# Tracing the interface between an antibody Fv and a Nudix hydrolase domain

The target was a Nudix hydrolase domain-containing protein from unclassified Chloroflexota.

Target sequence (residues unprefixed): MQRMAYRVAGRLPSPLKRLIVRVHEAKFLVGVLGVVTDAEGRVLLFRHTYRPFAPWGLPSGLLKPNESPGDAIVREVREETGLTVEFVDILDVRSAARPRRLDVWLRCRALGGTVTPSPEVEDAAFFEFDSLPPLIVEQERFLRQHRSRLQS

Starting Fv (heavy chain H:, light chain L:, each numbered sequentially): VH: QVQLVQSGAEVKKPGASVKVSCKASGYIFTYGPMNWVRQATGQGLEWMGGMNPKTGKTGYAQKFQGRVTMTTNTAISTAYMELSSLRSEDTAVYYCVRRSPLIVSISSGGNTIPWGQGTLVTVSS VL: QSVLTQPPSASGTPGQRVTISCSGSSSNIGRLGASWYQQLPGTAPKLLIYSNNFRPSGVPDRFSGSKSGTSASLAIGGLQSEDEADYYCAARDKSNSLKWVFGGGTRLTVL

Predicted structure:
Amino acid sequence: MQRMAYRVAGRLPSPLKRLIVRVHEAKFLVGVLGVVTDAEGRVLLFRHTYRPFAPWGLPSGLLKPNESPGDAIVREVREETGLTVEFVDILDVRSAARPRRLDVWLRCRALGGTVTPSPEVEDAAFFEFDSLPPLIVEQERFLRQHRSRLQS
Amino acid sequence: QVQLVQSGAEVKKPGASVKVSCKASGYIFTYGPMNWVRQATGQGLEWMGGMNPKTGKTGYAQKFQGRVTMTTNTAISTAYMELSSLRSEDTAVYYCVRRSPLIVSISSGGNTIPWGQGTLVTVSS
Amino acid sequence: QSVLTQPPSASGTPGQRVTISCSGSSSNIGRLGASWYQQLPGTAPKLLIYSNNFRPSGVPDRFSGSKSGTSASLAIGGLQSEDEADYYCAARDKSNSLKWVFGGGTRLTVL
């Protein structure tokens, strides 16, 4: 049964095959999270207007079409704070079921700029690793797991 | 308003102890170590030690090991530095200070946390 | 003695560019960068530069910082009479997350 369906799909025109895949396969949003460090090894965190119990978190956003994950996080940080950062490398890729999301965790370095306000981010600051504010468990664990690499 | 406000000037005799307080306001007290730096008249800045109010961990400069104790009361956002066995060469202005990162953010215009105003401790007989 | 080495004095005339050096080691400036503080007479120090070249809000852009290897530099362009002050470099150290070290300070005179 499955082999017959695959053989029939293989003979279809490419536009129709792409439509079938889009209807049948799970779709994920692609999120990017930036672990941005300054030259002293401190971590950039954003304070979000909408989260009263754990307002601080890593810079993040959704990947846009025709954009690399590195370009996405550089854009998000500039849009939200005015800071210029550079993408260094990918730390990890993780998936989540609710919402269906693939998260790309990126290592970045702060290059310069003056922190400026935005509507979604009321504060941004660099924190020493030993003095991080409360974060959601996943982000706090991730930072602890990768601390030596982030400070090299 | 983000600030560090220190206790007032003190005059002490050799051999006594002094305890200087530093009350933080306008930010969350546990968001960085508190440091103590002193400066004798006409001299440079001298780091004495620091204390992380989140973890309770302390680190003292070797010169002050055994004579200095740094503590906090997080309920009132206040740091303390106690220096014992005072000598005349301990006469100085004592500052509390946050080094970096600066917890002051976009909503504060990106300003830094100012140093404490300083506490003059005079040790004389 | 200071862990970080600065020249004890510097001078310039209004409008000039002046630089102040700070020599450290691989365990401090080399690994973790430098910050700079200005101290006007009779006042507490004020942060000018952090993480080598970042300027806090409210610090004029004629103040700039850089790092090369284990040394840091503060540059003051368009020197003004109010820049007459003591300047200190500072750094953290990889050996202890609480450790903080200062240079001996540079007294800048505006002629």

All structures and binding changes described here were predicted computationally, not observed in experiments.

## The heavy-chain loops and their light-chain neighbours

The first design, H:S105->Y/L:L32->Y/L:F54->Q, was predicted to bind about as tightly as the starting Fv. In CDR-H3, H:S105 had hydrogen-bonded to D123; the larger tyrosine lay against V115, P117 and D123 and paired its backbone with A124. In CDR-L2, however, glutamine gave up the phenylalanine's packing against A110, L111, G112 and F126. L:Y32 met E40 as the leucine had. Gains and losses may have cancelled, and the starting Fv remained the working design.

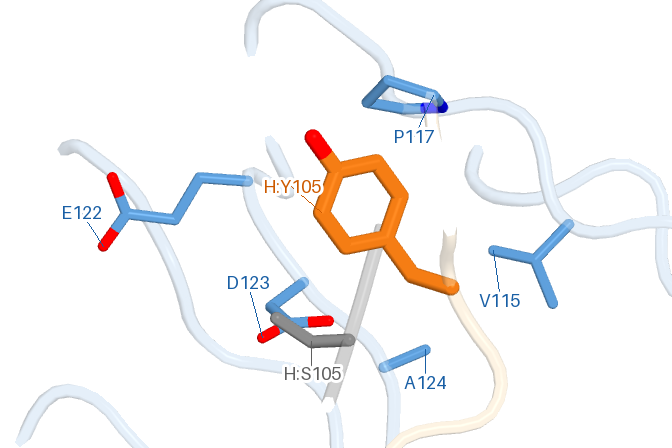
H:S105->Y near V115, P117, D123 and A124, with the old side chain gray, the new one orange and target residues blue. The close-ups each come from a single predicted structure, whose polar contacts are dashed; the text goes by what most predictions agree on, which may be fewer bonds.

Relative to the working design, H:Y31->L/H:I103->Y/H:I106->R made the modelled interaction stronger. In CDR-H1, H:L31 kept the tyrosine's contacts with F127 and P133 but released W56. That tryptophan was taken up by H:Y103, which also lay against D123 and A125, where isoleucine had only grazed A125. H:R106 exchanged a nonpolar contact with P117 for a salt bridge to D123, and nearby H:L102 gained a backbone hydrogen bond with F126. A broad aromatic face and a complementary charge plausibly both helped. All three replacements were carried forward.

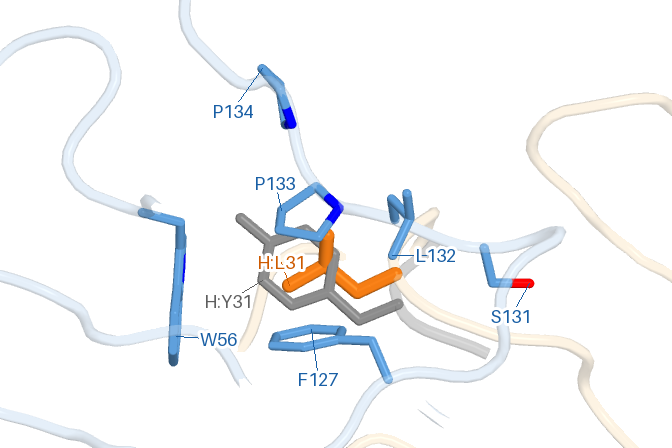
H:Y31->L beside target residues W56, F127 and P133.

The H:S105->A/L:L32->I/L:S51->L mutant was expected to bind far less avidly than the new working design. H:A105 retained the backbone bond to A124, and L:I32 still touched E40. The clearest change was in CDR-L2, where L:S51 had hydrogen-bonded to D38 and R42. Leucine, lacking a hydroxyl, instead set a hydrophobic group against the acidic D38 and E40, a likely mismatch. New salt bridges from H:R99 and L:R92 to E40 evidently did not compensate, and H:R99 also came close to the like-charged R42.

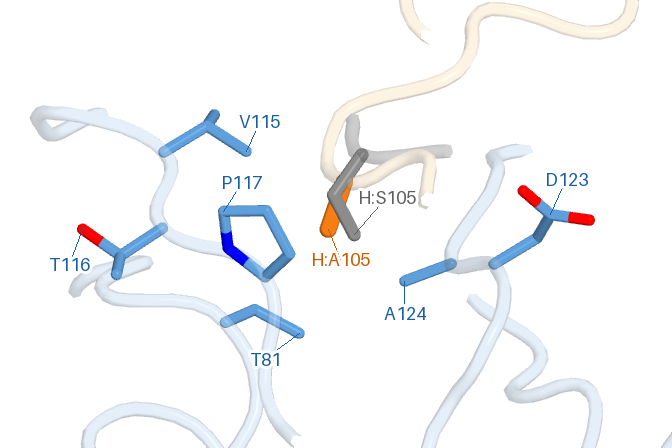
H:S105->A with target residues V115, P117, D123 and A124.

## The centre of CDR-H3 and the surrounding loops

Taken as a whole, H:N52->T/H:L102->Y/L:R92->P was predicted to bind much less tightly than the working design. H:L102 had rested against R42 with its backbone bonded to F126; tyrosine reached to V115 instead, and the binding pose shifted. In CDR-H2, threonine lost the asparagine's hydrogen bonds to D130 and S131. In CDR-L3, proline touched E40 but could not donate the arginine's hydrogen bond to its backbone. With polar contacts lost in three loops, no single replacement could be blamed.

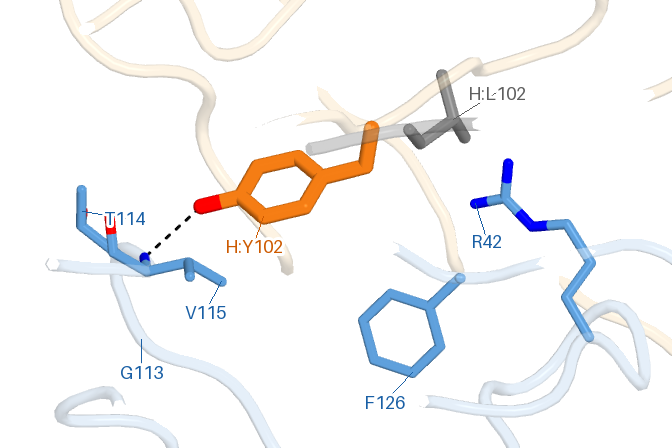
H:L102->Y among target residues R42, V115 and F126.

Compared with the working design, H:P101->V/H:L102->R made the computed interaction much weaker. Valine lost the proline's contact with F127, while arginine merely brushed A124 and A125, keeping neither the R42 contact nor the F126 backbone bond. The neighbouring H:Y103 also came away from W56 and A125. Proline restricts backbone motion and may have held this loop in shape, and a positive side chain was probably unwelcome beside R42.

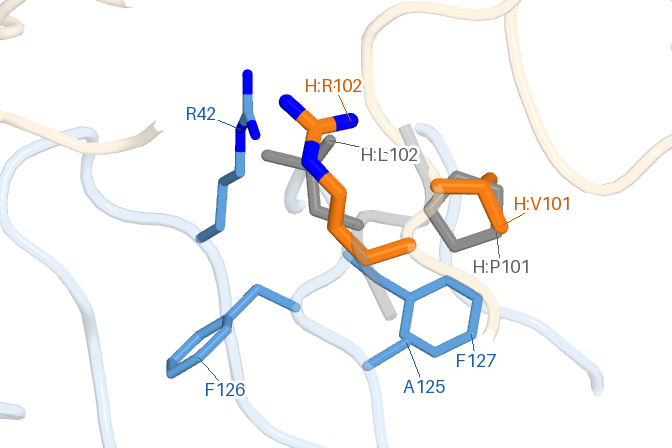
H:P101->V/H:L102->R near target residues R42, A125, F126 and F127.

The H:L31->D/L:F54->I/L:R92->N mutant was expected to bind far less avidly than the working design. It yielded no reliable structure of the complex, so only the former contacts offered clues. Aspartate put a charge where leucine had met the nonpolar F127 and P133. Isoleucine removed a ring that had covered L83, A110, L111, G112 and F126, and asparagine shortened a side chain that had reached the E40 backbone.

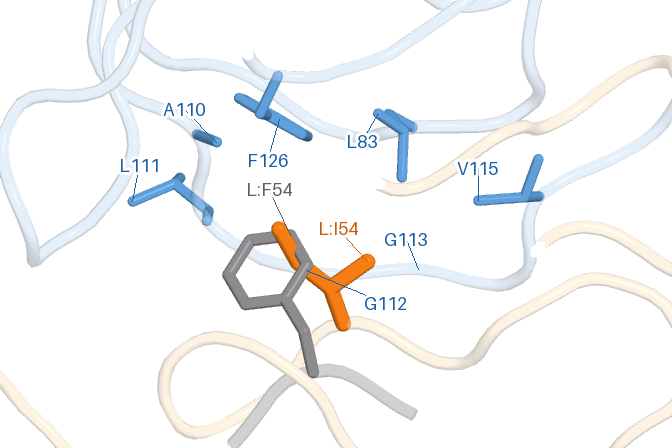
L:F54->I with target residues L83, A110, L111, G112 and F126.

## The target surface around A124 and D38

As a set, H:S105->Y/L:Y50->F/L:F54->Q was predicted to bind far more tightly than the working design. H:Y105 preserved the serine's backbone bond to A124 and added packing against P117, V121 and E122. H:S107 gained a hydrogen bond to E122, and H:S100 gained one to the E128 backbone. Meanwhile the framework position L:50 eased away from F126, and L:Q54 only skimmed the patch that phenylalanine had covered.

The contacts suggested a better-seated CDR-H3. Yet two of these replacements had appeared in the first design without net benefit, so their value probably depended on the surrounding residues. All three entered the working design.

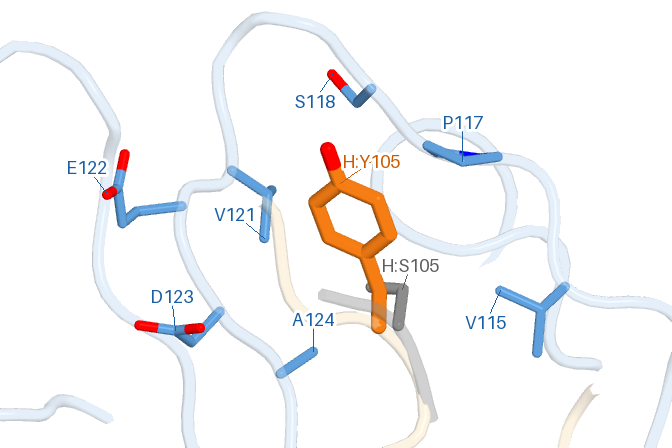
H:S105->Y beside target residues P117, V121, E122 and A124.

Against this updated working design, H:L102->A/H:Y105->S made the modelled interaction much weaker. Both backbone bonds, to F126 and A124, survived, but alanine no longer reached R42 and serine left P117, V121 and E122. H:S100 also lost its hold on E128. Backbone pairing therefore seemed to need the support of side chains large enough to cover the adjoining surface.

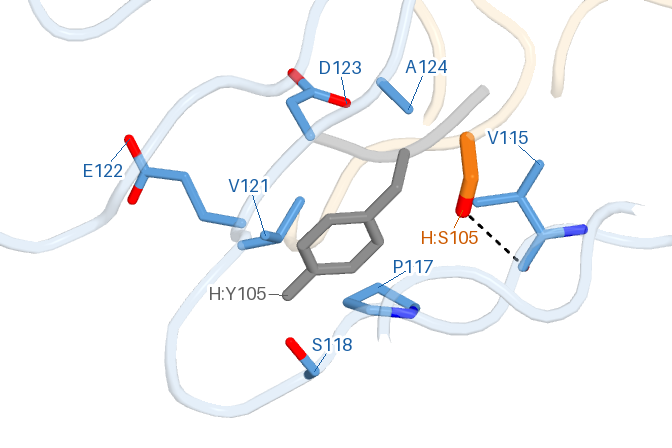
H:Y105->S beside target residues P117, V121, E122 and A124.

The H:K54->D/L:S51->Y mutant was expected to bind much less avidly than the working design, and its placement on the target was uncertain. H:K54 had donated a hydrogen bond to the L132 backbone, which a charged aspartate side chain could not do. L:S51 had sat against D38 and hydrogen-bonded to it. Tyrosine also offered a hydroxyl, but at the end of a ring that may have been too bulky for the site.

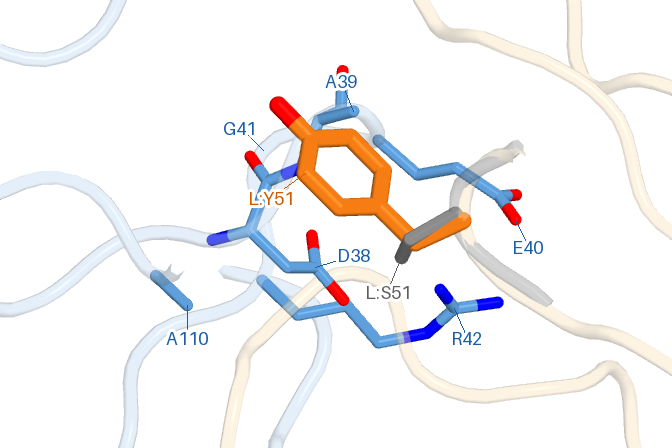
L:S51->Y laid onto the earlier design's pose, near target residues D38, A39, E40 and R42.

## The contacts along E122 to E128 and beside E40

Taken together, H:S100->R/H:Y105->H/H:S107->I was predicted to bind far less tightly than the working design. No dependable pose emerged. H:S100 had hydrogen-bonded to the E128 backbone, and H:S107 to both the backbone and side chain of E122, so larger residues lacking hydroxyls may have disrupted both sites. Histidine also offered a smaller, more polar ring where tyrosine had met P117 and V121.

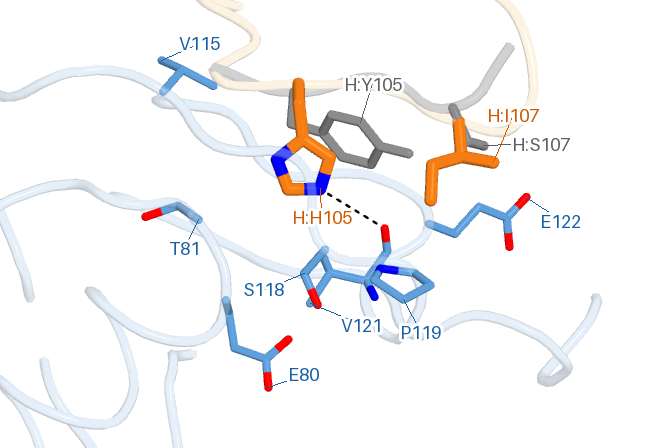
H:Y105->H/H:S107->I with target residues V115, S118, P119, V121 and E122.

Relative to the working design, H:Y103->I/H:Y105->S/L:L32->Y weakened the computed interaction greatly. Returning the two CDR-H3 tyrosines to their starting residues removed their packing against W56, D123 and A125 and against P117, V121 and E122. The pose shifted, and H:L31 lost P133. In CDR-L1, tyrosine brushed A39 and E40 as lightly as leucine had, leaving the missing heavy-chain rings as the likelier cause.

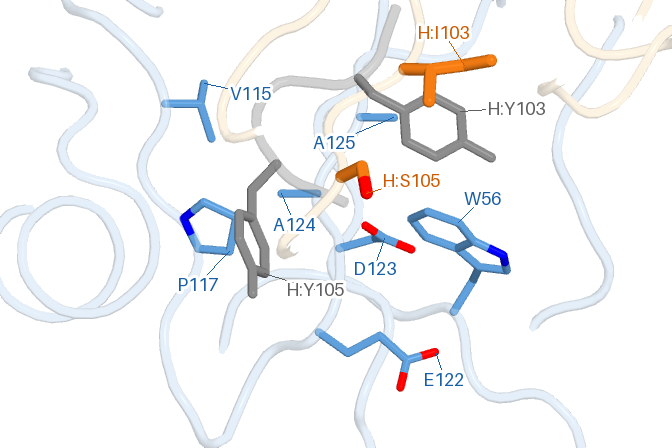
H:Y103->I/H:Y105->S near target residues W56, P117, E122, D123 and A125.

The H:L31->V/H:S100->R/H:Y103->L mutant was expected to bind far less avidly than the working design. Valine maintained the contacts with F127 and P133, but H:R100 found no lasting partner in place of the serine's bond to E128. H:L103, like isoleucine before it, only grazed A124 and A125, suggesting that hydrophobicity alone could not substitute for tyrosine's shape and reach. Hydrogen bonds from H:S107 to E122 and from L:S51 to D38 also disappeared.

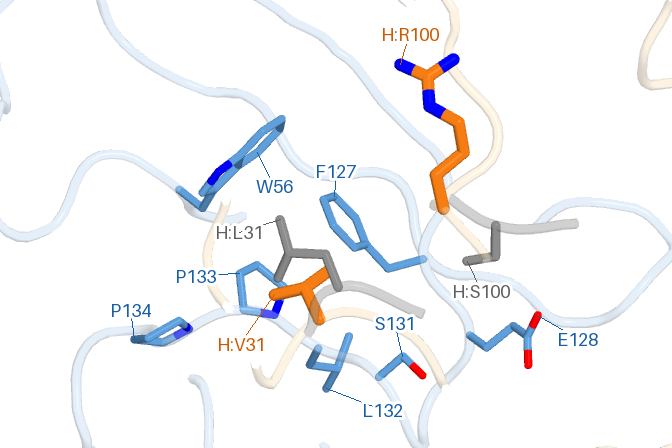
H:L31->V/H:S100->R with target residues W56, F127, E128 and P133.

As a pair, H:R106->Y/L:S51->L was predicted to bind much less tightly than the working design, and the complex could not be modelled with confidence. H:R106 had been only lightly touching E122 and D123, but tyrosine removed a positive charge beside those acids. Leucine again took away the L:S51 hydroxyl that bonded to D38. Either loss could have mattered.

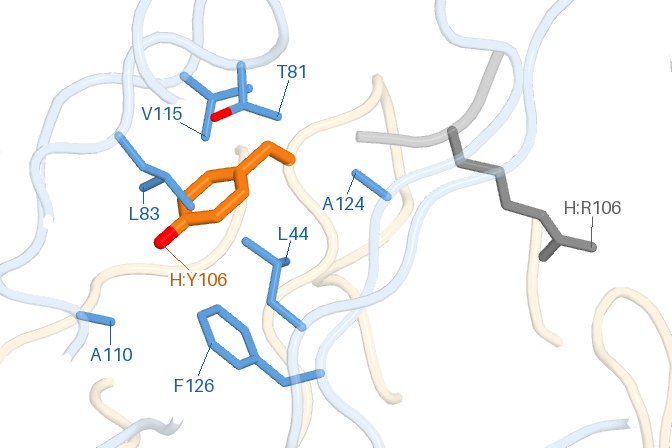
H:R106->Y laid onto the earlier design's pose, with target residues L83, V115, A124 and F126.

Compared with the working design, L:L32->Y/L:W100->L made the modelled interaction stronger. Direct contacts did not explain this: position L:32 only brushed A39 and E40 before and after, and neither residue at L:100, in CDR-L3, had a lasting target contact. Elsewhere, L:S51 gained a hydrogen bond to R42 and L:Q54 settled against F126, while H:V104 left L83. An indirect adjustment of the light chain was one possibility. Both replacements were kept.

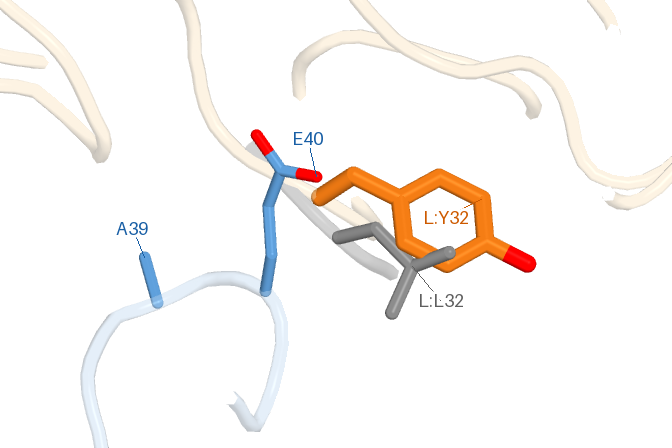
L:L32->Y beside target residues A39 and E40.

## The interface as a whole

This last design was the best overall, with a confidently modelled interface and predicted binding far stronger than at the start. It carried H:Y31->L/H:I103->Y/H:S105->Y/H:I106->R and L:L32->Y/L:Y50->F/L:F54->Q/L:W100->L.

Final sequence: VH: QVQLVQSGAEVKKPGASVKVSCKASGYIFTLGPMNWVRQATGQGLEWMGGMNPKTGKTGYAQKFQGRVTMTTNTAISTAYMELSSLRSEDTAVYYCVRRSPLYVYRSSGGNTIPWGQGTLVTVSS VL: QSVLTQPPSASGTPGQRVTISCSGSSSNIGRYGASWYQQLPGTAPKLLIFSNNQRPSGVPDRFSGSKSGTSASLAIGGLQSEDEADYYCAARDKSNSLKLVFGGGTRLTVL

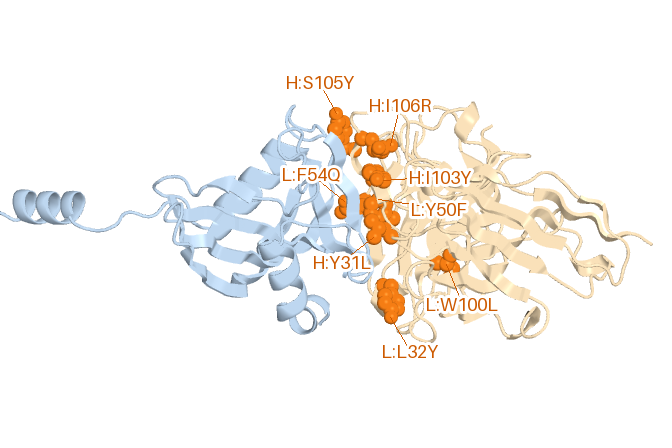
The final complex, with the target pale blue, the binder pale orange and side chains that differ from the start as orange spheres.

Because replacements always came in groups, the preferences at individual positions remained inferences. Above all, the predictions favored a CDR-H3 whose backbone paired with E122, A124 and F126, supported by well-fitted side chains. These were tyrosine at H:103 against W56, tyrosine at H:105 against P117 and V121, and the nonpolar H:P101, H:L102 and H:V104.

Around that core, they favored a hydrophobic residue at H:31 facing F127 and P133, and arginines at H:99, H:106 and L:92 opposite E128, D123 and E40, respectively. Small, hydrogen-bonding serines suited H:100, H:107 and L:51. The predictions disfavored designs that enlarged those serines, shrank either CDR-H3 tyrosine, replaced H:P101 or H:L102, or put an acidic residue at H:31 or H:54.